Student: What is the target, and where does the nanobody sit on it?

Tutor: It is the periplasmic component of an ABC-type molybdate transport system from Candidatus Regiella insecticola. The modelled site is mostly strands and loops, with a mixture of nonpolar, polar and charged residues. All structures and outcomes here come from a structural model, so they are plausible predictions that no measurement has confirmed.

Student: I number each chain sequentially, without an antibody scheme.

The target sequence is: MFSMKGKGMKYPWAKWILGIALAYAWGVPAIAEGKITVFAAVSLTNALKDISKQYQMETQIEVVVLYDSSFKLAKKIAEEETLADLFISADQQSMDYLAEKESIIAASRYTLLSNELVLVAPIDNNIYNVAIDKQTNWKNLLDGGLLALGDFDHVPAGIYAKQALEYWEAWPMLEQKIVRTNNVRATLALVELAKVPLGIVYGSDAITTDRVRVVGVFPDQSHKPIEYPMAIINGHDNPNVNAFYAYLKSPTASTIFKNNGFSVVKK

The starting nanobody is: QLQLVESGGGLVQAGGSLRLSCTASGSAFALGWFRQGPGKEREFVAYIHWNYGLTYYADSVKGRFTISRDNAKNTLYLQMNSLKSEDTAVYYCAAALHKNPERWDVWGKGTRVTVSS

Predicted structure:
């Protein structure tokens, strides 16, 4: 009841309402939209949706997540005034950029997750198991089509893909047969729609859909470790942000990440 | 802690077939089968990436053995066809909890397979 000042509001439960009054008196913030803002790598979409839902059920604190490729998000944080409280990257390089710009609280930097680099085909394709090595016949696998991967200048999945293809000495042959996408989920979408015969994404992306098949796993030695650092943005270490940061390291969040195809990194 | 329980071992004649099962109490990065024959070192048989379904086999069993999974039942299978006396062993289910494929963190107690000539 809003207009209680004189008397009338005819609602005798002043105490009521007191629930509100007590929260006010104790300084407990009312839950509203946009309470914690996270900038996160697009590959985290499904996991962070589940985590945010669970966290809001447990705490009544809303978590809003903005997804894009990690370096684009890092540039936005460093070059613009953003609402970002927390950044979760799909590579160390994007986090290094923010650290060099002094945009993060250095002590809060923490490597949370790892992932695998996988080769995917449309589910109705007849490609099943591909040995990824120096003998892999990419020309026959592509059958005149193109290989989709993230833009290898700034999309972490595309950068890892280029490393792996260079390691196996396949890059010179494939370089002119690539469709470059703006993020890893755009790569996945091209494969889901059968616009390309093959794409390179993370294992965690591939398991979000039944419209693609993982047909190969890139060996770990063929690329740099795939790591997901997180950090709190400078000036944003308040109690709500610190609590969510700690929650991301909790057993509950770890289970959700694992169910979404990530590995939780051992300390 | 992840628990692995094997079943399906037994006595079978050469040329026969047998299906092993391994029920897991939780998820892992990969599940696999190893075996130890009389007086021999434990050896790799097959493994499967749990989330992706990709499979890997030892050369000695390629074309004869098929590894598979049922995620709904949390169960790993090994279909063993065209069995030979050399396949006589205790078969162990193993789990890798992390993406390092050479590290097997959890082991079952094993199930015995005897192939008679």
């Amino acid at each position: 009841m809003f207009s209680m000042k004189g008397k009338g509001m005819k609602y005798p439960w002043a105490k009521w309402i007191l629930g509100i009054a007590l929260a006010y008196a104790w300084g407990v913030p009312a839950i509203a939209e946009g309470k914690i803002t996270v900038f996160a790598a697009v590959s985290l979409t499904n996991a962070l949706k589940d985590i945010s839902k669970q966290y809001q059920m447990e705490t009544q604190i809303e978590v809003v997540v903005l997804y894009d490729s990690s370096f684009k998000l890092a540039k936005k944080i460093a070059e613009e005034e953003t609402l970002a409280d927390l950044f979760i990257s799909a590579d160390q390089q994007s986090m290094d950029y923010l650290a060099e710009k002094e945009s993060i609280i250095a002590a809060s930097r923490y490597t949370l997750l790892s992932n695998e680099l996988v080769l995917v085909a449309p589910i109705d394709n007849n490609i099943y198991n591909v040995a990824i090595d120096k003998q892999t016949n990419w020309k026959n696998l592509l059958d005149g089509g193109l290989l989709a991967l993230g833009d290898f200048d700034h999309v972490p999945a595309g950068i890892y893909a280029k490393q792996a293809l260079e390691y196996w000495e396949a890059w010179p042959m494939l370089e002119q047969k690539i469709v470059r996408t703006n993020n890893v989920r755009a790569t996945l979408a091209l494969v889901e729609l059968a616009k390309v015969p093959l794409g390179i994404v993370y294992g965690s992306d591939a398991i979000t859909t039944d419209r693609v098949r993982v047909v190969g796993v890139f060996p770990d030695q063929s690329h740099k470790p795939i790591e997901y650092p997180m950090a709190i943005i400078n000036g944003h270490d308040n109690p709500n942000v610190n609590a969510f940061y700690a929650y991301l390291k909790s057993p509950t969040a770890s289970t959700i990440f694992k169910n979404n195809g990530f590995s939780v990194v051992k300390k | 802690q992840l628990q692995l329980v094997e079943s399906g071992g037994g006595l079978v004649q050469a040329g026969g077939s047998l299906r092993l099962s391994c029920t897991a109490s939780g998820s892992a990065f990969a599940l696999g089968w190893f075996r130890q024959g009389p007086g021999k070192e434990r050896e790799f048989v097959a493994y499967i990436h749990w989330n992706y379904g990709l499979t890997y086999y030892a050369d000695s069993v390629k074309g004869r053995f098929t590894i598979s999974r049922d995620n709904a039942k949390n169960t790993l299978y090994l279909q063993m066809n065209s069995l030979k006396s050399e396949d006589t062993a205790v078969y162990y289910c193993a789990a890798a909890l992390h993406k390092n494929p050479e590290r097997w963190d959890v082991w079952g107690k094993g199930t015995r397979v005897t192939v008679s000539s």

What happens on changing the binder's Tyr52 to Gly, in CDR2?

Tutor: That is a predicted loss. Neither the start nor this variant can be placed reliably on the target, so contacts cannot explain it. The start remains the incumbent, the best design so far, on which the next variant is built.

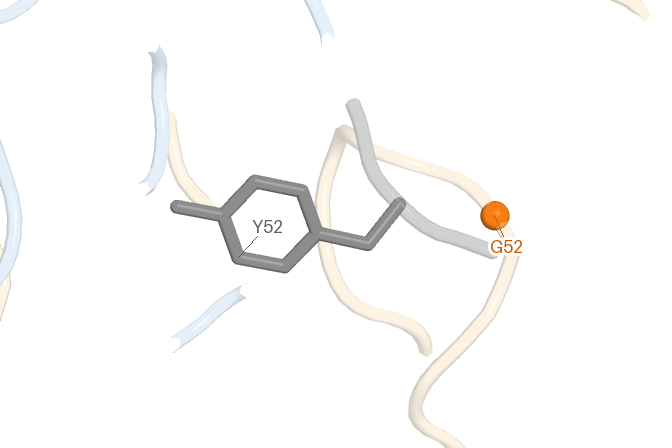
Tyr52 to Gly, with the old binder laid onto the new pose, the old side chain gray and the new residue orange; target residues, blue in close-ups, are too distant to appear. Only one of the repeated predictions is pictured each time, with dashes for its possible hydrogen bonds; the text counts only contacts that most of the models share.

Student: And Lys99 to Tyr, in the binder's CDR3?

Tutor: It is predicted to stabilize the complex greatly, and this variant becomes the incumbent. With lysine there is no dependable pose. Now Tyr99 lies against the target's Val217, Phe218 and Pro219, while its backbone hydrogen-bonds with Asp220, including main chain to main chain. A broad ring probably suits this nonpolar patch better than a flexible, charged chain.

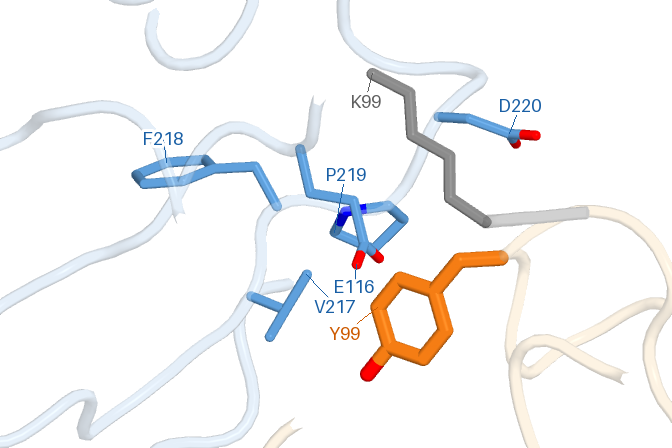
Lys99 to Tyr beside target Glu116 and Val217 through Asp220, with the old binder laid onto the new pose.

Student: What about its neighbor, Asn100 to Ser?

Tutor: The calculation disfavors it. Asn100 rests against the target's Gln221 and hydrogen-bonds to it, whereas the shorter serine only grazes it. A new hydrogen bond from binder Tyr52 to target Glu116 apparently does not compensate.

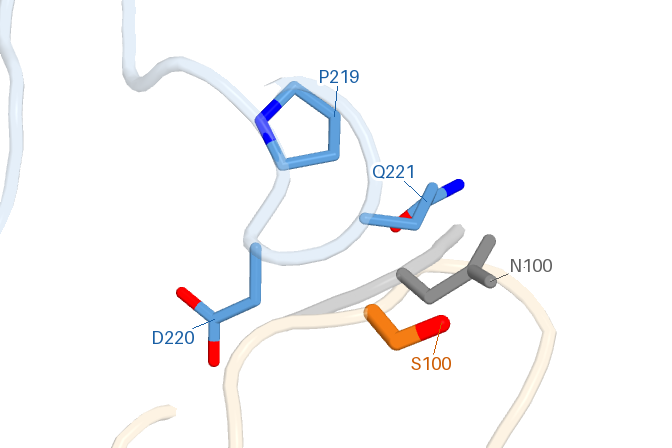
Asn100 to Ser, with target Pro219, Asp220 and Gln221.

Student: And a longer side chain there, Asn100 to Lys?

Tutor: A large predicted loss. The binder no longer has a well-defined placement. Together with serine, this suggests that asparagine's neutral amide has a suitable reach and chemistry for the target's Gln221.

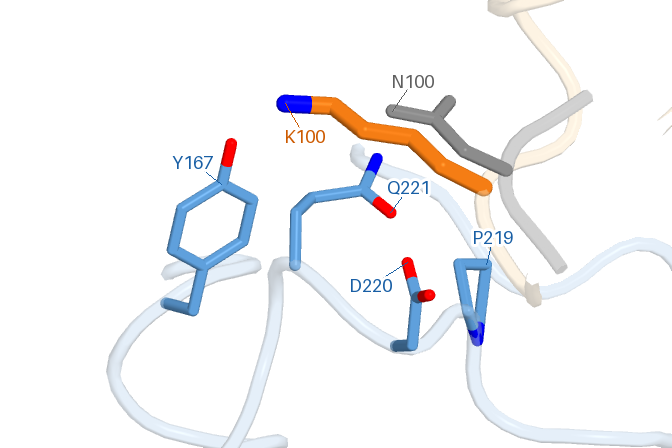
Asn100 to Lys, laid onto the earlier pose, near target Tyr167, Pro219, Asp220 and Gln221.

Student: Back in CDR2, how does Tyr52 to Val fare?

Tutor: It is computed to be strongly unfavorable. In the incumbent, Tyr52 covers the target's Val118, Val214 and Val217, and with valine the pose becomes uncertain. Valine is hydrophobic too, but probably too short to span these strand residues.

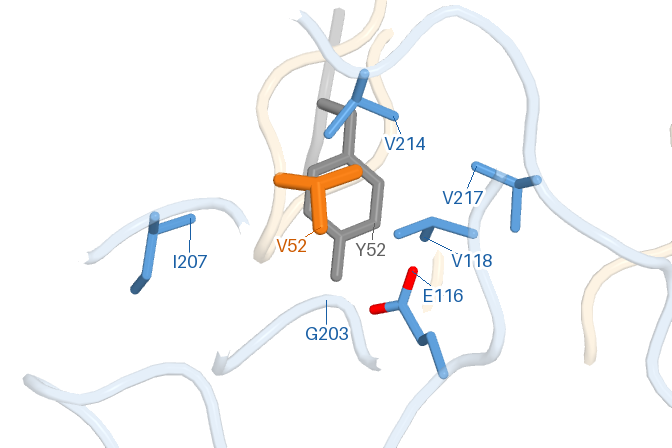
Tyr52 to Val, with target residues including Glu116, Val118, Val214 and Val217.

Student: What does reversing a charge in CDR3 do, Arg103 to Glu?

Tutor: It is predicted to destabilize the complex. Neither residue keeps a consistent contact with the target, so the contacts leave this result unexplained.

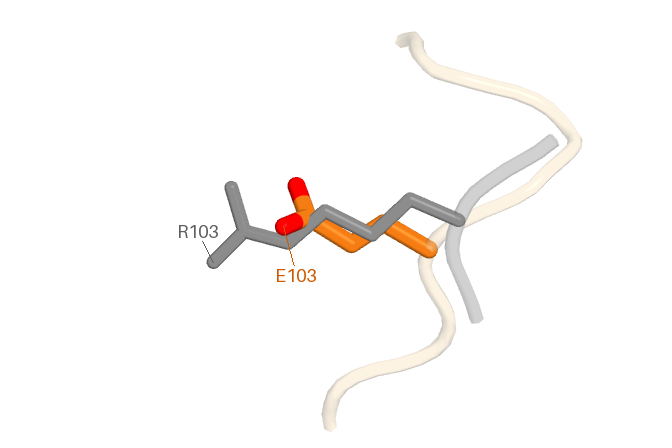
Arg103 to Glu, with no target residue near enough to draw.

Student: How about the binder's Tyr99 to Leu?

Tutor: The calculation heavily disfavors it. Tyrosine's seat on target Val217, Phe218 and Pro219 gives way to an unreliable pose. Hydrophobicity alone seems insufficient here, and a branched side chain may fit less well than a flat ring.

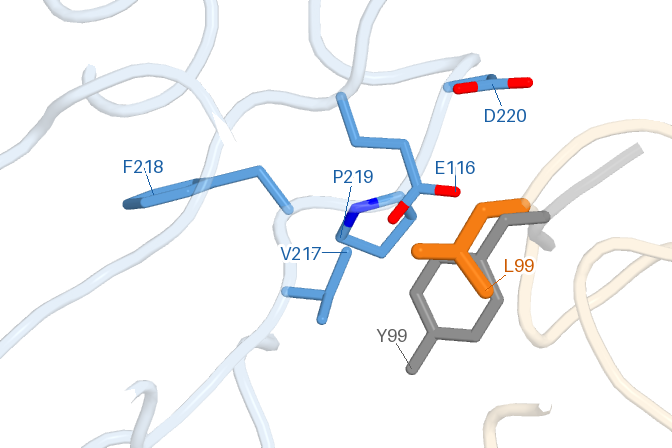
Tyr99 to Leu, with target Glu116 and Val217 through Asp220.

Student: And His49 to Tyr, at the start of CDR2?

Tutor: That is predicted to destabilize the complex severely. His49 hydrogen-bonds to the target's Glu116 and leans on Val217, but the tyrosine variant cannot be placed with confidence. The larger ring may be unable to fit that space while keeping the hydrogen bond.

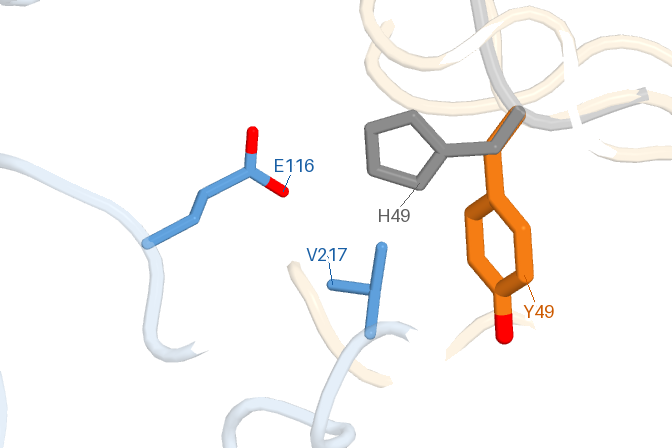
His49 to Tyr, laid onto the earlier pose, beside target Glu116 and Val217.

Student: In the same loop, what comes of Asn51 to Arg?

Tutor: A predicted gain, so Arg51 joins Tyr99 in the incumbent. Asparagine's hydrogen bond to the target's Glu116 becomes a salt bridge. Pairing that carboxylate with a positive charge is the likely benefit.

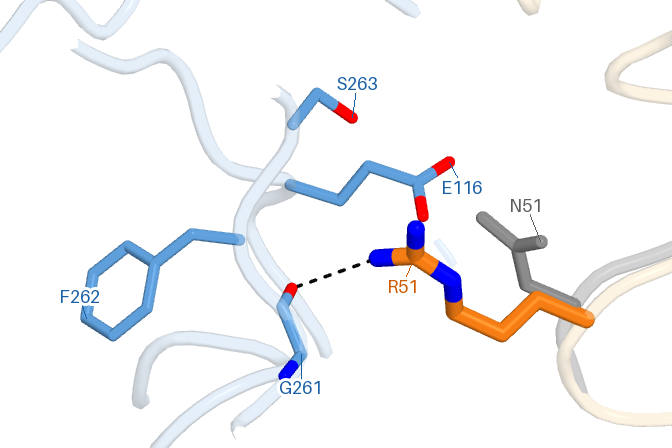
Asn51 to Arg, with target Glu116, Gly261, Phe262 and Ser263.

Student: What about Tyr56 to Ile, at the far end of CDR2?

Tutor: It is computed to be unfavorable. Tyr56 lies along the target's Asn129, Val130 and Ala131 and hydrogen-bonds to the Val130 backbone. Isoleucine reaches only Ala131, and the salt bridge from binder Arg51 to target Glu116 also disappears. The ring may therefore help position the whole binder loop.

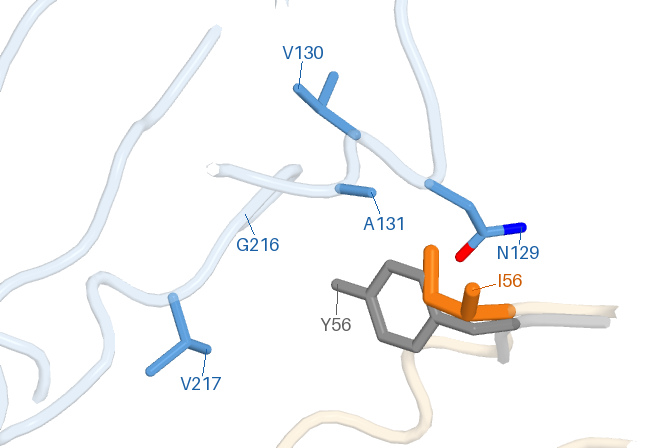
Tyr56 to Ile, with target Asn129, Val130, Ala131, Gly216 and Val217.

Student: And an acid in CDR3, Tyr99 to Glu?

Tutor: The predicted loss is large. Glutamate keeps the backbone bonds to target Asp220 and still touches Val217, but gives up Phe218 and Pro219 and sits against Glu116, where like charges presumably repel. Elsewhere, binder Tyr56 loses its packing with Asn129 and Val130, and binder Asn100 its hydrogen bond to Gln221. New contacts from binder Tyr52 to Glu116 and binder Thr55 to Asn129 do not appear to offset this.

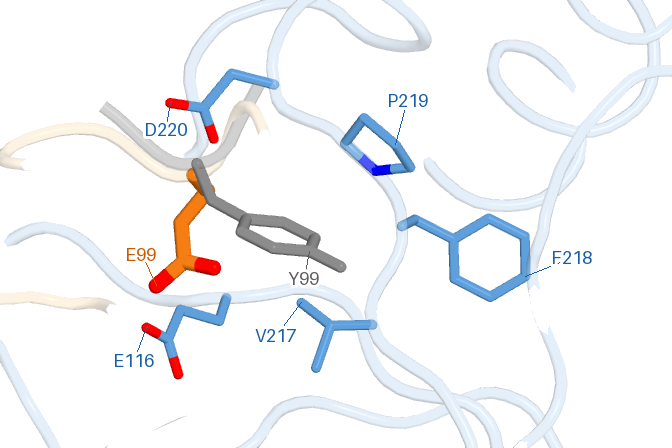
Tyr99 to Glu, with target Glu116 and Val217 through Asp220.

Student: Over in CDR1, how does Phe29 to Asn do?

Tutor: It is favored by the calculation, and Asn29 is carried forward in the incumbent. Phe29 only brushes the target's Glu116 and Ser263, and asparagine makes no lasting contact, so the contacts do not account for the gain.

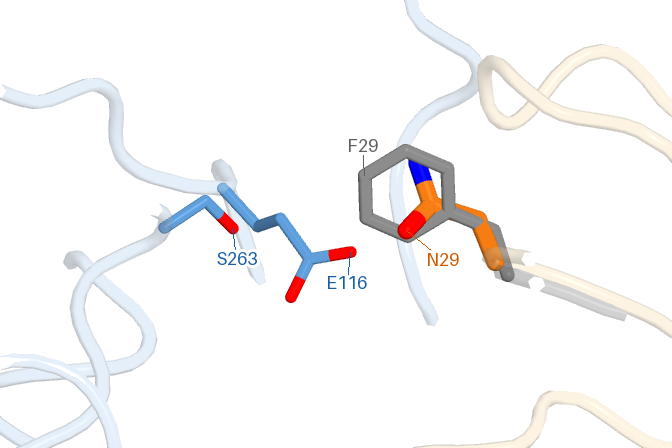
Phe29 to Asn, with target Glu116 and Ser263.

Student: What follows from changing the binder's Arg51 to Gly?

Tutor: That is predicted to destabilize the complex. In this incumbent, Arg51 forms the salt bridge with target Glu116, hydrogen-bonds to the backbones of Lys258 and Phe262, and rests on Gly261. Glycine keeps none of this, and binder Tyr52 also loses a hydrogen bond to Glu116. Both arginine's charge and its reach seem useful.

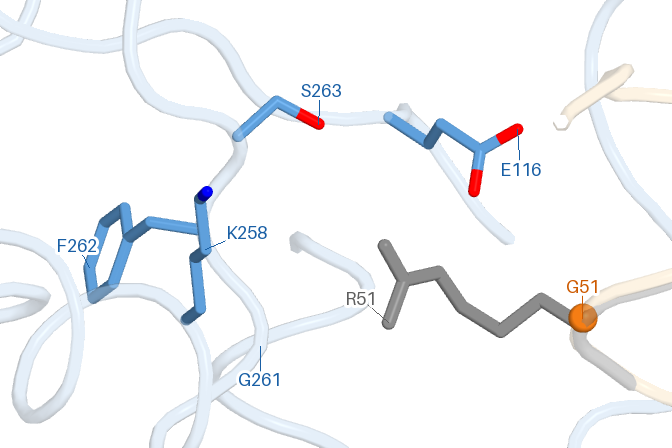
Arg51 to Gly, with target Glu116, Lys258, Gly261, Phe262 and Ser263.

Student: And the binder's Tyr56 to Val?

Tutor: It is strongly disfavored by the calculation. Where tyrosine covers the target loop from Asn129 to Ala131, valine scarcely reaches Ala131. Binder Thr55 gains a hydrogen bond to Asn129, but binder Tyr52 loses its bond to Glu116 and binder Leu54 comes away from Val214. As with isoleucine, a smaller, branched side chain seems to unsettle its neighbors.

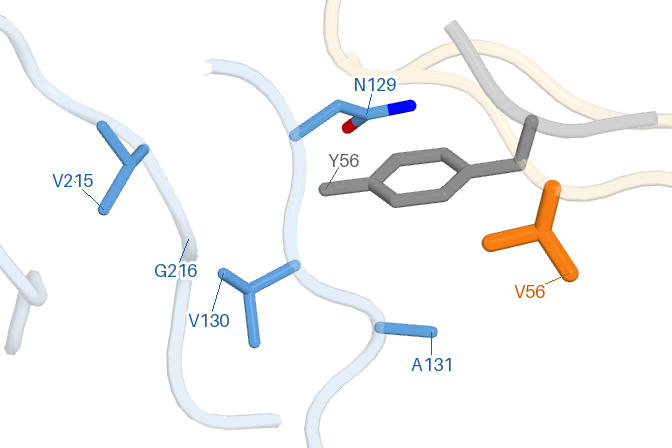
Tyr56 to Val, with target Asn129, Val130, Ala131, Val215 and Gly216.

Student: What about Tyr56 to Phe at that position?

Tutor: It is computed to be about neutral, and the incumbent keeps tyrosine. Phenylalanine preserves the packing along target Asn129, Val130 and Ala131 without the hydrogen bond to Val130. Set beside isoleucine and valine, this implies that the ring matters much more than the hydroxyl.

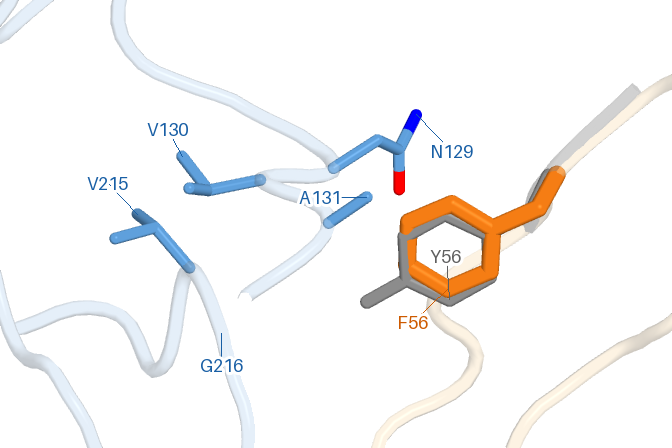
Tyr56 to Phe, with target Asn129, Val130, Ala131, Val215 and Gly216.

Student: How does Tyr99 to Ser fare in CDR3?

Tutor: It is a predicted loss. Serine retains the backbone bonds to target Asp220 and hydrogen-bonds to Glu116, but the packing against Val217, Phe218 and Pro219 is gone. Binder Leu54 picks up contact with Asn129, while binder Arg51 and Tyr52 lose their salt bridge and hydrogen bond to Glu116. The penalty is milder than with leucine or glutamate, perhaps because serine brings neither awkward bulk nor negative charge, though the incumbents differ.

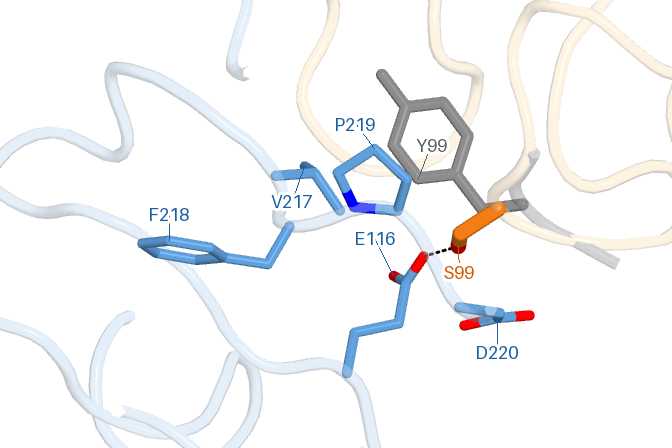
Tyr99 to Ser, with target Glu116 and Val217 through Asp220.

Student: And Thr55 to Pro, in CDR2?

Tutor: The calculation shows neither a clear gain nor a clear loss, so threonine stays. Both residues hydrogen-bond to the target's Asn129 through their backbone, which probably explains why the side chain can be swapped.

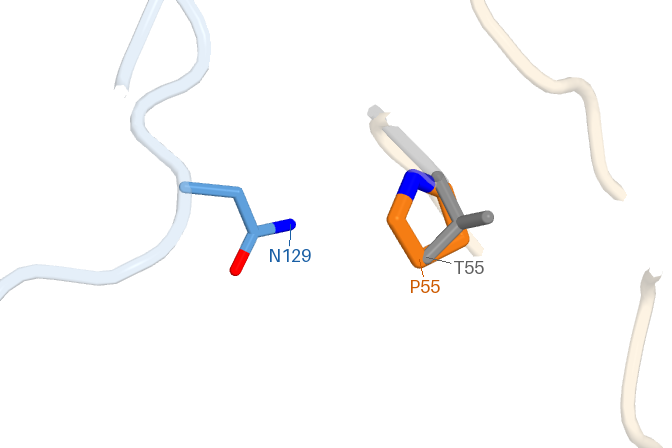
Thr55 to Pro, beside target Asn129.

Student: Which design comes out best overall?

Tutor: The one combining Phe29 to Asn, Asn51 to Arg and Lys99 to Tyr. It is a large predicted gain over the start, and its interface is modelled with confidence.

Its sequence is: QLQLVESGGGLVQAGGSLRLSCTASGSANALGWFRQGPGKEREFVAYIHWRYGLTYYADSVKGRFTISRDNAKNTLYLQMNSLKSEDTAVYYCAAALHYNPERWDVWGKGTRVTVSS

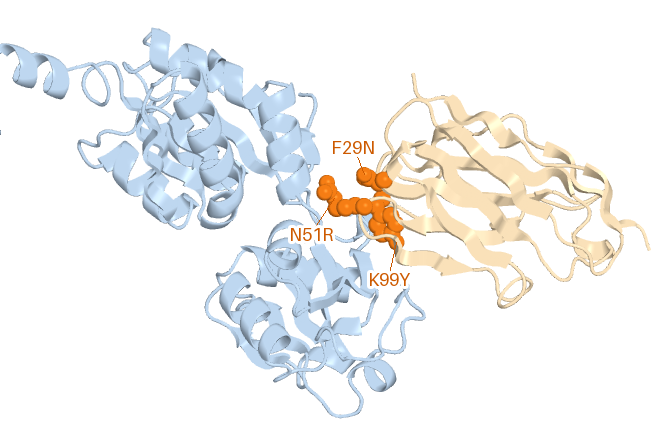
The whole final complex, with the target pale blue, the binder pale orange and the side chains that differ from the start as orange spheres.

Student: So what does this target want from a binder?

Tutor: The predictions favor aromatic rings at binder positions 99, 52 and 56. Tyr99 covers target Val217 through Pro219, with its backbone bonded to Asp220. Tyr52 spans target Val118, Val214 and Val217, and either tyrosine or phenylalanine at 56 lies along target Asn129 through Ala131. Binder Leu54 and Pro101 add packing on Val214 through Gly216 and on Pro219, respectively, though no variant tests them.

Around those rings, the predictions favor well-matched polar partners: binder Arg51 and His49 for the target's Glu116, and binder Asn100 for its Gln221. Binder position 55 accepts threonine or proline. Asparagine is preferred to phenylalanine at 29, and arginine to glutamate at 103, for reasons the contacts do not reveal.

They disfavor replacing the interface tyrosines with small or branched side chains, putting a negative charge beside the target's Glu116, enlarging binder His49 to tyrosine, and trading the reach of Arg51 or the amide of Asn100 for side chains that no longer meet their partners.